# Nanobody design against a Devosia carrier domain-containing protein

Target, the carrier domain-containing protein from Devosia (possibly a single domain of it): MSLDERACVIVGEALNCPGAIAIGADMSSVAAWDSLGHMAIVAGIENELGRNLTAEQIASITSVRRVAELLGG

Starting nanobody, numbered sequentially along the chain: QVQLQESGGGLVQAGGSLRLSCAASGRISSNFYMGWFRQAPGKEREFVAAVKLSSGSTYYADSVKGRFTISRDNAKNTVFLQMNSLKPEDTAVYYCAGLTVTVSGGSTSYENYWGKGTQVTVSS

The predicted pose of the binder on its target:
Amino acid sequence: MSLDERACVIVGEALNCPGAIAIGADMSSVAAWDSLGHMAIVAGIENELGRNLTAEQIASITSVRRVAELLGG
Amino acid sequence: QVQLQESGGGLVQAGGSLRLSCAASGRISSNFYMGWFRQAPGKEREFVAAVKLSSGSTYYADSVKGRFTISRDNAKNTVFLQMNSLKPEDTAVYYCAGLTVTVSGGSTSYENYWGKGTQVTVSS
């Protein structure tokens, strides 16, 4: 599974929108992406990586593409 | 199931301090985040602070960094929010929140838990 595909899955599961999140989605295009959804996405990324994100990384999570970048290192 | 109980809200003058606490009861998984959200009248609920219970890592909204400190007592599954240098803009109902992340069968599930909320009012 590509990093882009994996990012879509993580965001979709975190926002309770499985299968509905495209790589081009962001906070402005997804209604479920509110502050609770944002923390769920952070938790999903940290679970996937097995490590914690920095405050700067967390603040940068505004799009699915950014999630894919974080999964890649 | 997890149940969350907040305490410590109240009325304080600007520049003052309050300490909120939240105790979690029930079955707590190792992959559990606890923290605080707040909601002012007419606004959406916003993130304030959280701690990952397994590692102690802390997370803060920009609007509270340097003024608020979240901490934990793992033995009691309790988190505290020390709020210093309070401003009228901090006036809100503060909700304790919990988030469980569970992986099963290649899927990840997320369960959210909310307390009843505690009012914090900061007078000018």

All structures and binding effects here are computed predictions, not experimental measurements.

## CDR2 and the target's Glu46

Mutate the binder's tyrosine 59 to phenylalanine and it ends up a weaker predicted binder than the reference, the best design so far and at this point the starting nanobody. Tyr59, in CDR2, hydrogen-bonds to the target's Glu46 and rests against both Glu46 and Ile58. The mutant cannot be placed reliably on the target. Phenylalanine lacks only the hydroxyl, so that group probably helps to seat the ring.

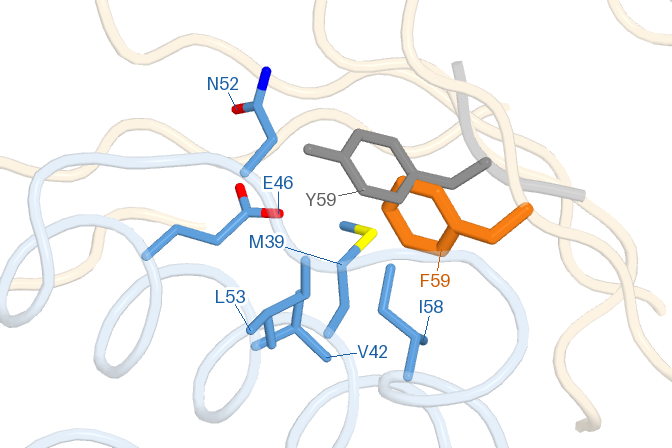
Tyrosine 59 to phenylalanine near the target's Glu46 and Ile58, with the old side chain in gray, the new one in orange and target residues in blue. These views use one predicted model apiece and draw its polar contacts as dashes; only those that persist from model to model count as bonds in the text.

Tyrosine 59 to asparagine in the binder gives what is likely a far poorer binder than the reference. Again the modelled complex is uncertain. Asparagine can donate a hydrogen bond, but it is probably too short to reach the target's Glu46, and it has no ring to cover Ile58. Tyr59 stays.

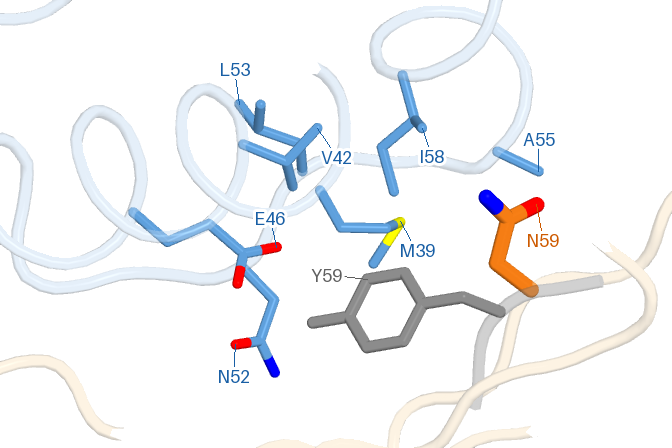
Tyrosine 59 to asparagine, with the target's Glu46, Ala55 and Ile58.

## CDR3 and CDR1 along the target's helices

Changing tyrosine 110 to phenylalanine, in CDR3, seems to leave predicted affinity intact. Either ring lies against the target's Glu13, Ala14, Ala40 and Gly44, suggesting that the hydroxyl adds little on this surface of mostly small residues. Elsewhere, the binder's Tyr59 trades its packing against Glu46 for Met39, and framework Arg45 loses a backbone hydrogen bond to the target's Ser35. The reference is unchanged.

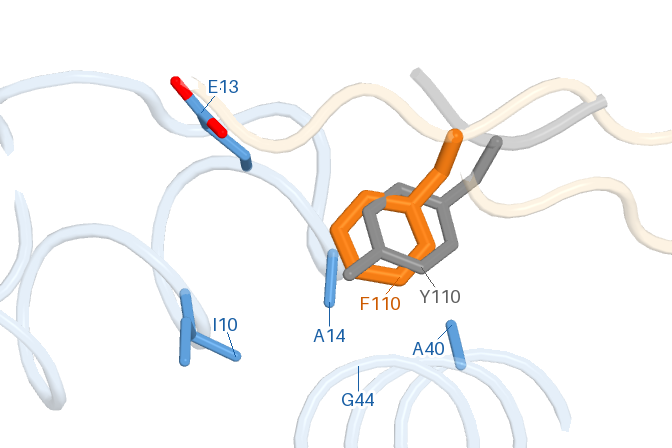
Tyrosine 110 to phenylalanine, with the target's Glu13, Ala14, Ala40 and Gly44.

Judged against the reference, tyrosine 33 to phenylalanine together with tyrosine 110 to isoleucine confers greatly diminished predicted binding. In the reference, Tyr33 of CDR1 touches the target's Ala43 and hydrogen-bonds to Glu46. The mutant, which has no dependable modelled arrangement, gives up both that hydroxyl and the flat ring at 110. Either loss could be responsible.

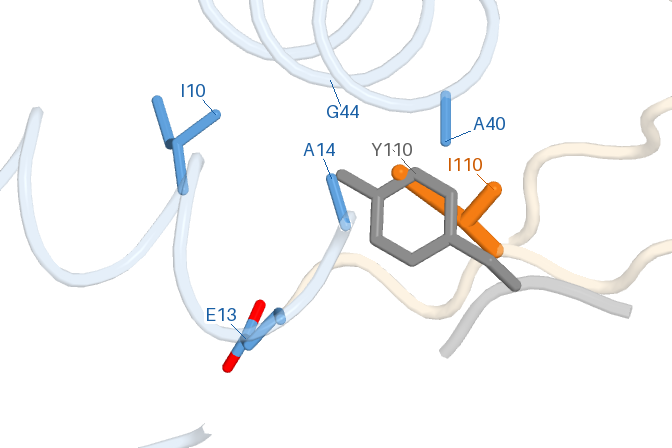
Tyrosine 110 to isoleucine, with the target's Glu13, Ala14, Ala40 and Gly44.

## CDR2 and the target's Met39

The binder with alanine 50 to tyrosine is a stronger predicted hit than the reference. Ala50, in CDR2, has no lasting contact with the target, whereas Tyr50 reaches Met39, and the binder's Leu99 now meets that methionine too. Aromatic rings pair well with methionine's flexible, sulfur-containing side chain. This plausibly outweighs what is lost: the binder's Phe47 leaves Met39, and hydrogen bonds from its Arg45 to Ser35 and its Ser57 to Asn52 disappear. This mutant becomes the reference.

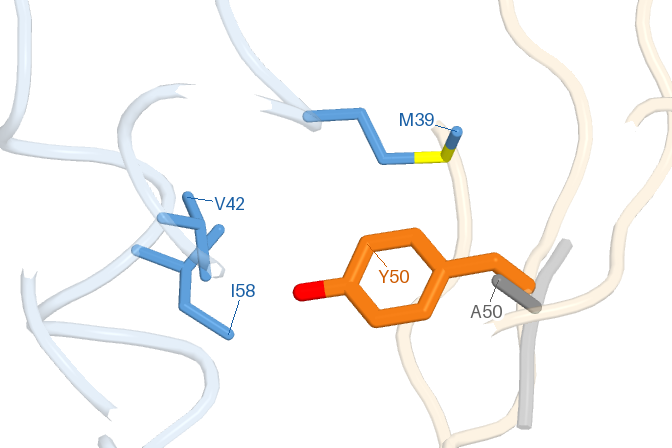
Alanine 50 to tyrosine, with the target's Met39, Val42 and Ile58.

Swap tyrosine 50 to methionine and serine 55 to leucine, both in CDR2, and the binder is expected to end up much weaker. No trustworthy complex emerges. The pair removes the ring from the target's Met39 and the serine hydroxyl that hydrogen-bonds to Asn52, in a target loop, and the two effects cannot be separated. Neither mutation is kept.

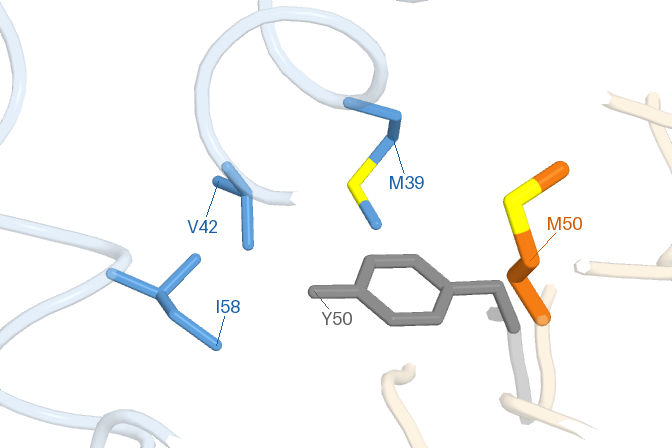
Tyrosine 50 to methionine, with the target's Met39, Val42 and Ile58.

## CDR3 near the target's Glu13

Tyrosine 110 to tryptophan in the binder likely makes a far poorer binder than the reference. The contacts do not explain this: Trp110 still covers the target's Glu13, Ala14, Ala40 and Gly44, and even adds a hydrogen bond to the Ala40 backbone. The double ring may simply be too bulky to sit comfortably here.

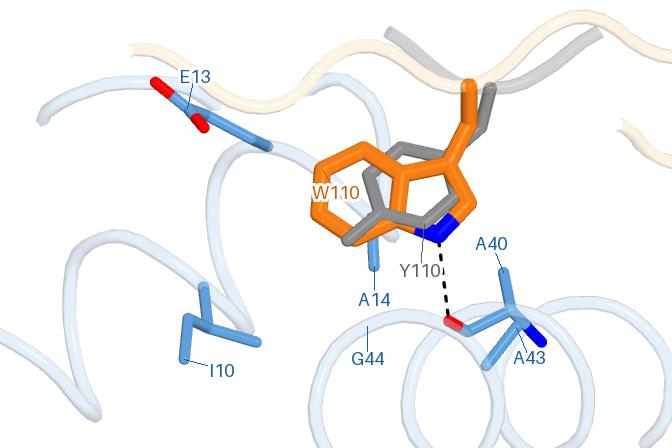
Tyrosine 110 to tryptophan, with the target's Glu13, Ala14, Ala40 and Gly44.

Combining threonine 108 to serine with tyrosine 110 to valine seems to diminish predicted affinity sharply. The mutant's position on the target is unresolved. In the reference, Thr108 makes a backbone hydrogen bond to the target's Glu13, which serine could in principle keep, while valine is much smaller than the ring it replaces. That casts suspicion on Val110, although it is not tested alone.

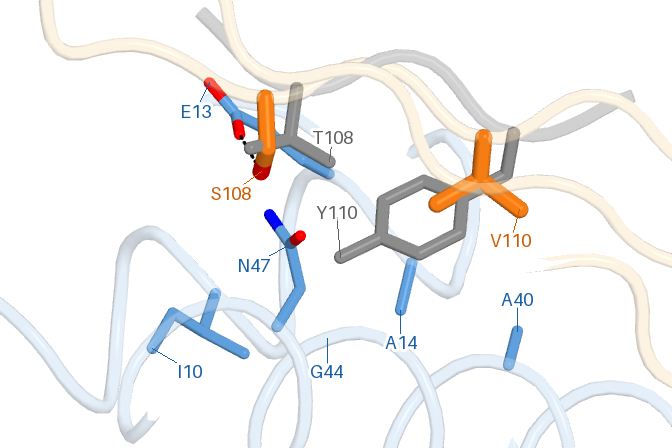
Threonine 108 to serine and tyrosine 110 to valine, with the target's Glu13, Ala14, Ala40 and Gly44.

Against the reference, asparagine 31 to serine plus threonine 108 to valine confers much poorer computed binding. Asn31, in CDR1, only grazes the target's Asn47 in this reference, and Ser31 makes no steady contact at all. Val108 loses the backbone hydrogen bond to Glu13 and merely brushes Glu13 and Asn47. A hydroxyl at 108 may help hold the loop in shape, but either mutation could contribute.

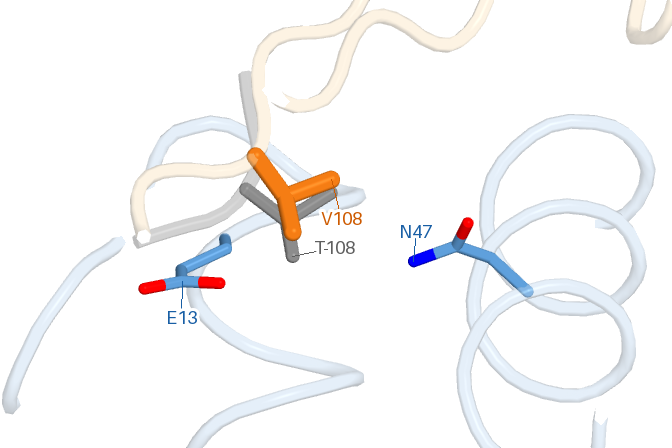
Threonine 108 to valine, with the target's Glu13 and Asn47.

## The polar edge at the target's Asn52 and Asn47

With serine 55 to arginine, the binder is a weaker predicted hit than the reference. The serine's hydrogen bond to the target's Asn52 gives way to a glancing contact. Arginine has hydrogen-bond donors to spare, but its long side chain probably overshoots a partner this close. Ser55 stays.

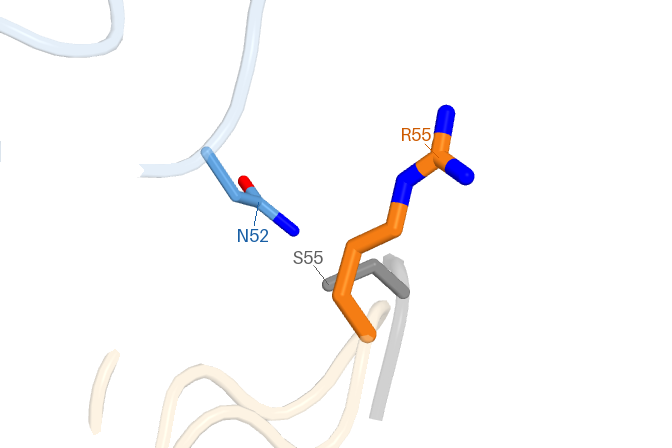
Serine 55 to arginine, with the target's Asn52.

Swap valine 103 to threonine and tyrosine 110 to phenylalanine, both in CDR3, and the modelled binder ends up far stronger. Val103 hardly reaches the target's Asn47, while the similarly shaped threonine offers a hydroxyl and hydrogen-bonds to it. Phe110 keeps the tyrosine's contacts. Since Phe110 alone is neutral in the starting nanobody, the new hydrogen bond is the likelier explanation, though Thr103 is never tested by itself. Both mutations enter the reference.

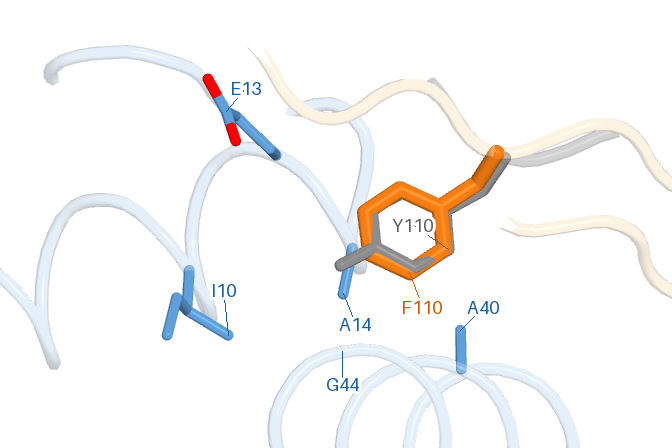
Tyrosine 110 to phenylalanine, with the target's Glu13, Ala14, Ala40 and Gly44.

## The helical face from the target's Leu36 to Glu46

Tyrosine 33 to asparagine in the binder is predicted to give a far poorer binder than the reference. The model finds no convincing way to dock it. Tyr33 lies over the target's Ala43 while hydrogen-bonding to Glu46, and a short amide is unlikely to do both jobs.

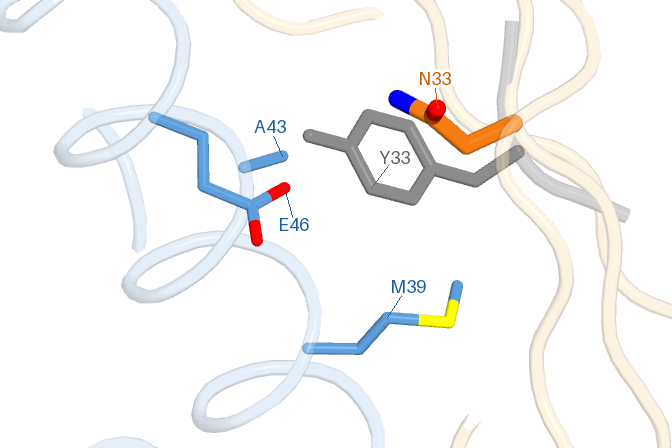
Tyrosine 33 to asparagine, with the target's Met39, Ala43 and Glu46.

Mutating phenylalanine 110 to glutamine seems to reduce computed affinity greatly. Gln110 still touches the target's Ala14 and Ala40 and hydrogen-bonds to the Ala40 backbone, but it lets go of Glu13 and Gly44. As with tryptophan, that hydrogen bond brings no evident benefit. Flat, well-fitted coverage appears to matter more.

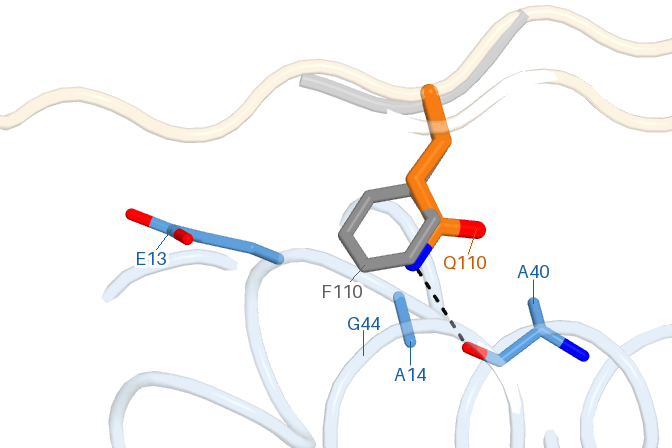
Phenylalanine 110 to glutamine, with the target's Glu13, Ala14, Ala40 and Gly44.

Judged against the reference, reverting tyrosine 50 to alanine confers diminished predicted binding. Position 50 loses the target's Met39, as do the binder's Phe37 and Leu99, and its Tyr59 loses Ala55. The binder's Phe47 returns to Met39 and makes a backbone hydrogen bond to Ser35, and its Ser57 again bonds to Asn52, but these apparently fail to compensate. Tyr50 is thus favored in two different backgrounds and is retained.

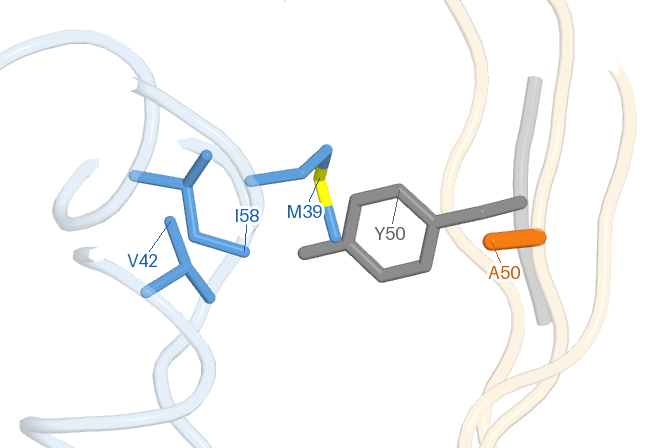
Tyrosine 50 to alanine, with the target's Met39, Val42 and Ile58.

The binder with leucine 99 to alanine is a much weaker predicted hit than the reference. Leu99, in CDR3, nestles against the target's Met39 and Ala40, and without it the placement of the binder becomes doubtful. Trimming the side chain to a methyl group probably leaves a gap in the hydrophobic center of the interface.

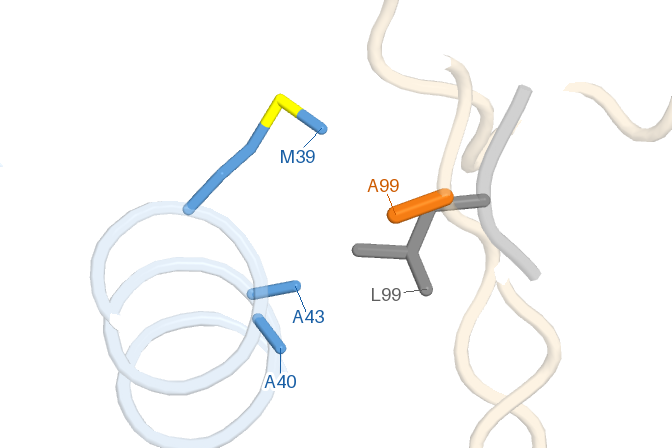
Leucine 99 to alanine, with the target's Met39, Ala40 and Ala43.

Change tyrosine 33 to serine and the binder is expected to end up far weaker. This mutant also lacks a reliable bound structure. Serine keeps a hydroxyl, but presumably holds it too near the backbone to reach the target's Glu46, and offers little to cover Ala43. Tyr33 stays.

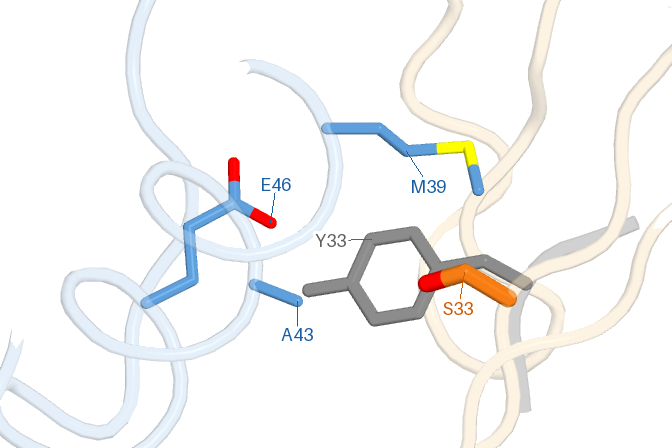
Tyrosine 33 to serine, with the target's Met39, Ala43 and Glu46.

Asparagine 112 to tryptophan, in the binder's CDR3, likely makes a better binder than the reference in the model. Asn112 touches only the target's Leu36, whereas Trp112 spreads across Leu36, Met39 and Ala40. A broad ring system plausibly suits this nonpolar stretch of helix better than a small amide does. The mutation is carried into the reference.

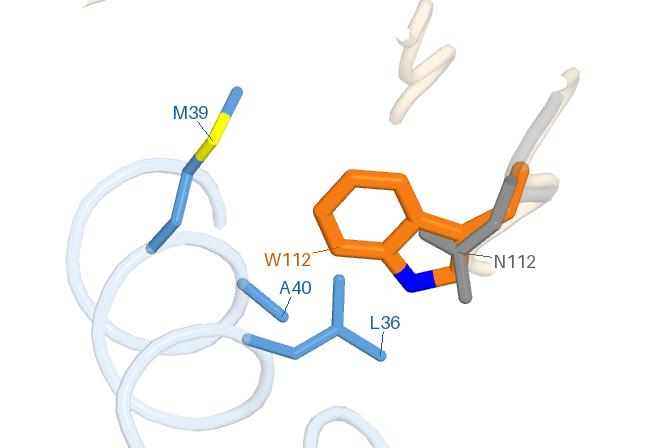
Asparagine 112 to tryptophan, with the target's Leu36, Met39 and Ala40.

Pairing threonine 108 to serine with phenylalanine 110 to tyrosine seems to leave predicted affinity about where it is. Ser108 preserves the backbone hydrogen bond to the target's Glu13, and Tyr110 covers the same patch as phenylalanine. Serine is therefore tolerated here, which adds to the suspicion about valine in the earlier Ser108 and Val110 mutant. The reference keeps Thr108 and Phe110.

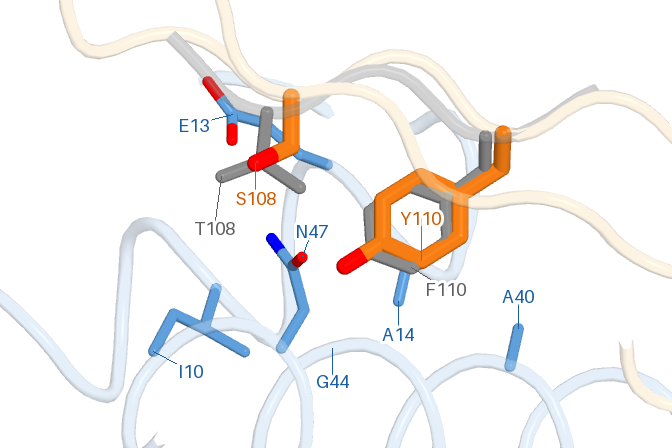
Threonine 108 to serine and phenylalanine 110 to tyrosine, with the target's Glu13, Ala14, Ala40 and Gly44.

Relative to the reference, leucine 99 to phenylalanine confers greatly diminished modelled binding. Leu99 now rests on the target's Ala40 alone, and Phe99 extends to Met39 and Ala43 as well, so the contacts do not account for the drop. The rigid ring may crowd its neighbors. With alanine also faring badly, the site appears to need something of leucine's size and shape.

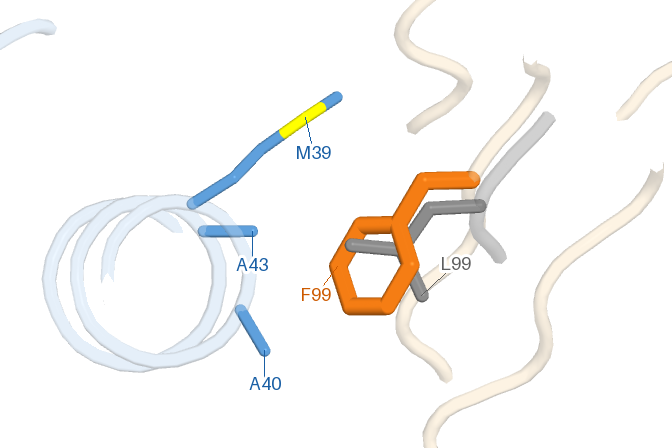
Leucine 99 to phenylalanine, with the target's Met39, Ala40 and Ala43.

## The whole interface

The best design overall carries alanine 50 to tyrosine, valine 103 to threonine, tyrosine 110 to phenylalanine and asparagine 112 to tryptophan. It is predicted to bind far better than the starting nanobody, and its interface is modelled with confidence.

Final sequence: QVQLQESGGGLVQAGGSLRLSCAASGRISSNFYMGWFRQAPGKEREFVAYVKLSSGSTYYADSVKGRFTISRDNAKNTVFLQMNSLKPEDTAVYYCAGLTVTTSGGSTSFEWYWGKGTQVTVSS

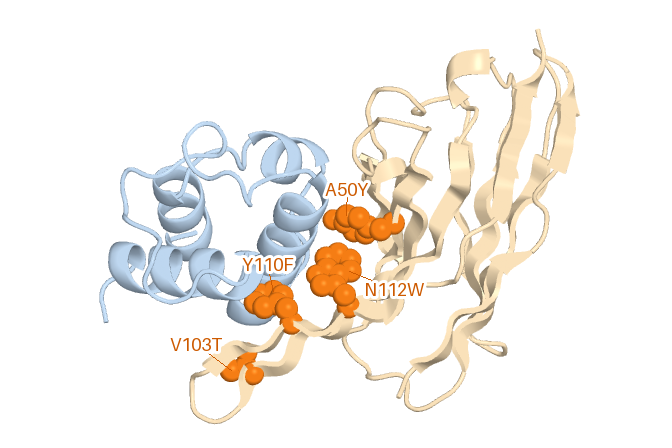
The final complex, with the target in pale blue, the binder in pale orange and the side chains that differ from the start as orange spheres.

The predictions favor a binder that covers the target's Leu36, Met39 and Ala40 with well-fitted hydrophobic side chains: tyrosine at 50, leucine at 99 and tryptophan at 112, alongside framework Phe37 and Trp114. Over the target's Glu13, Ala14, Ala40 and Gly44, they favor a single aromatic ring at binder position 110, either phenylalanine or tyrosine.

Around this core, they favor polar groups with the right reach. The binder's Tyr33 hydrogen-bonds to Glu46, and its Lys52, never mutated, forms a salt bridge to the same glutamate. Its Thr103 and Asn31 bond to Asn47, its Ser55 to Asn52, and threonine or serine at 108 keeps the backbone bond to Glu13. Tyrosine is also preferred at 59 in the starting nanobody, although in the final model it lies against the target's Ala55 and Ile58 without its Glu46 hydrogen bond.

The predictions argue against short polar replacements for the binder's Tyr33 or Tyr59, alanine at 50, arginine at 55, alanine or phenylalanine at 99, and tryptophan or glutamine at 110. Added bulk is favored at 50 and 112, where there seems to be room, but at 99 and 110 it lowers predicted binding even while adding contacts.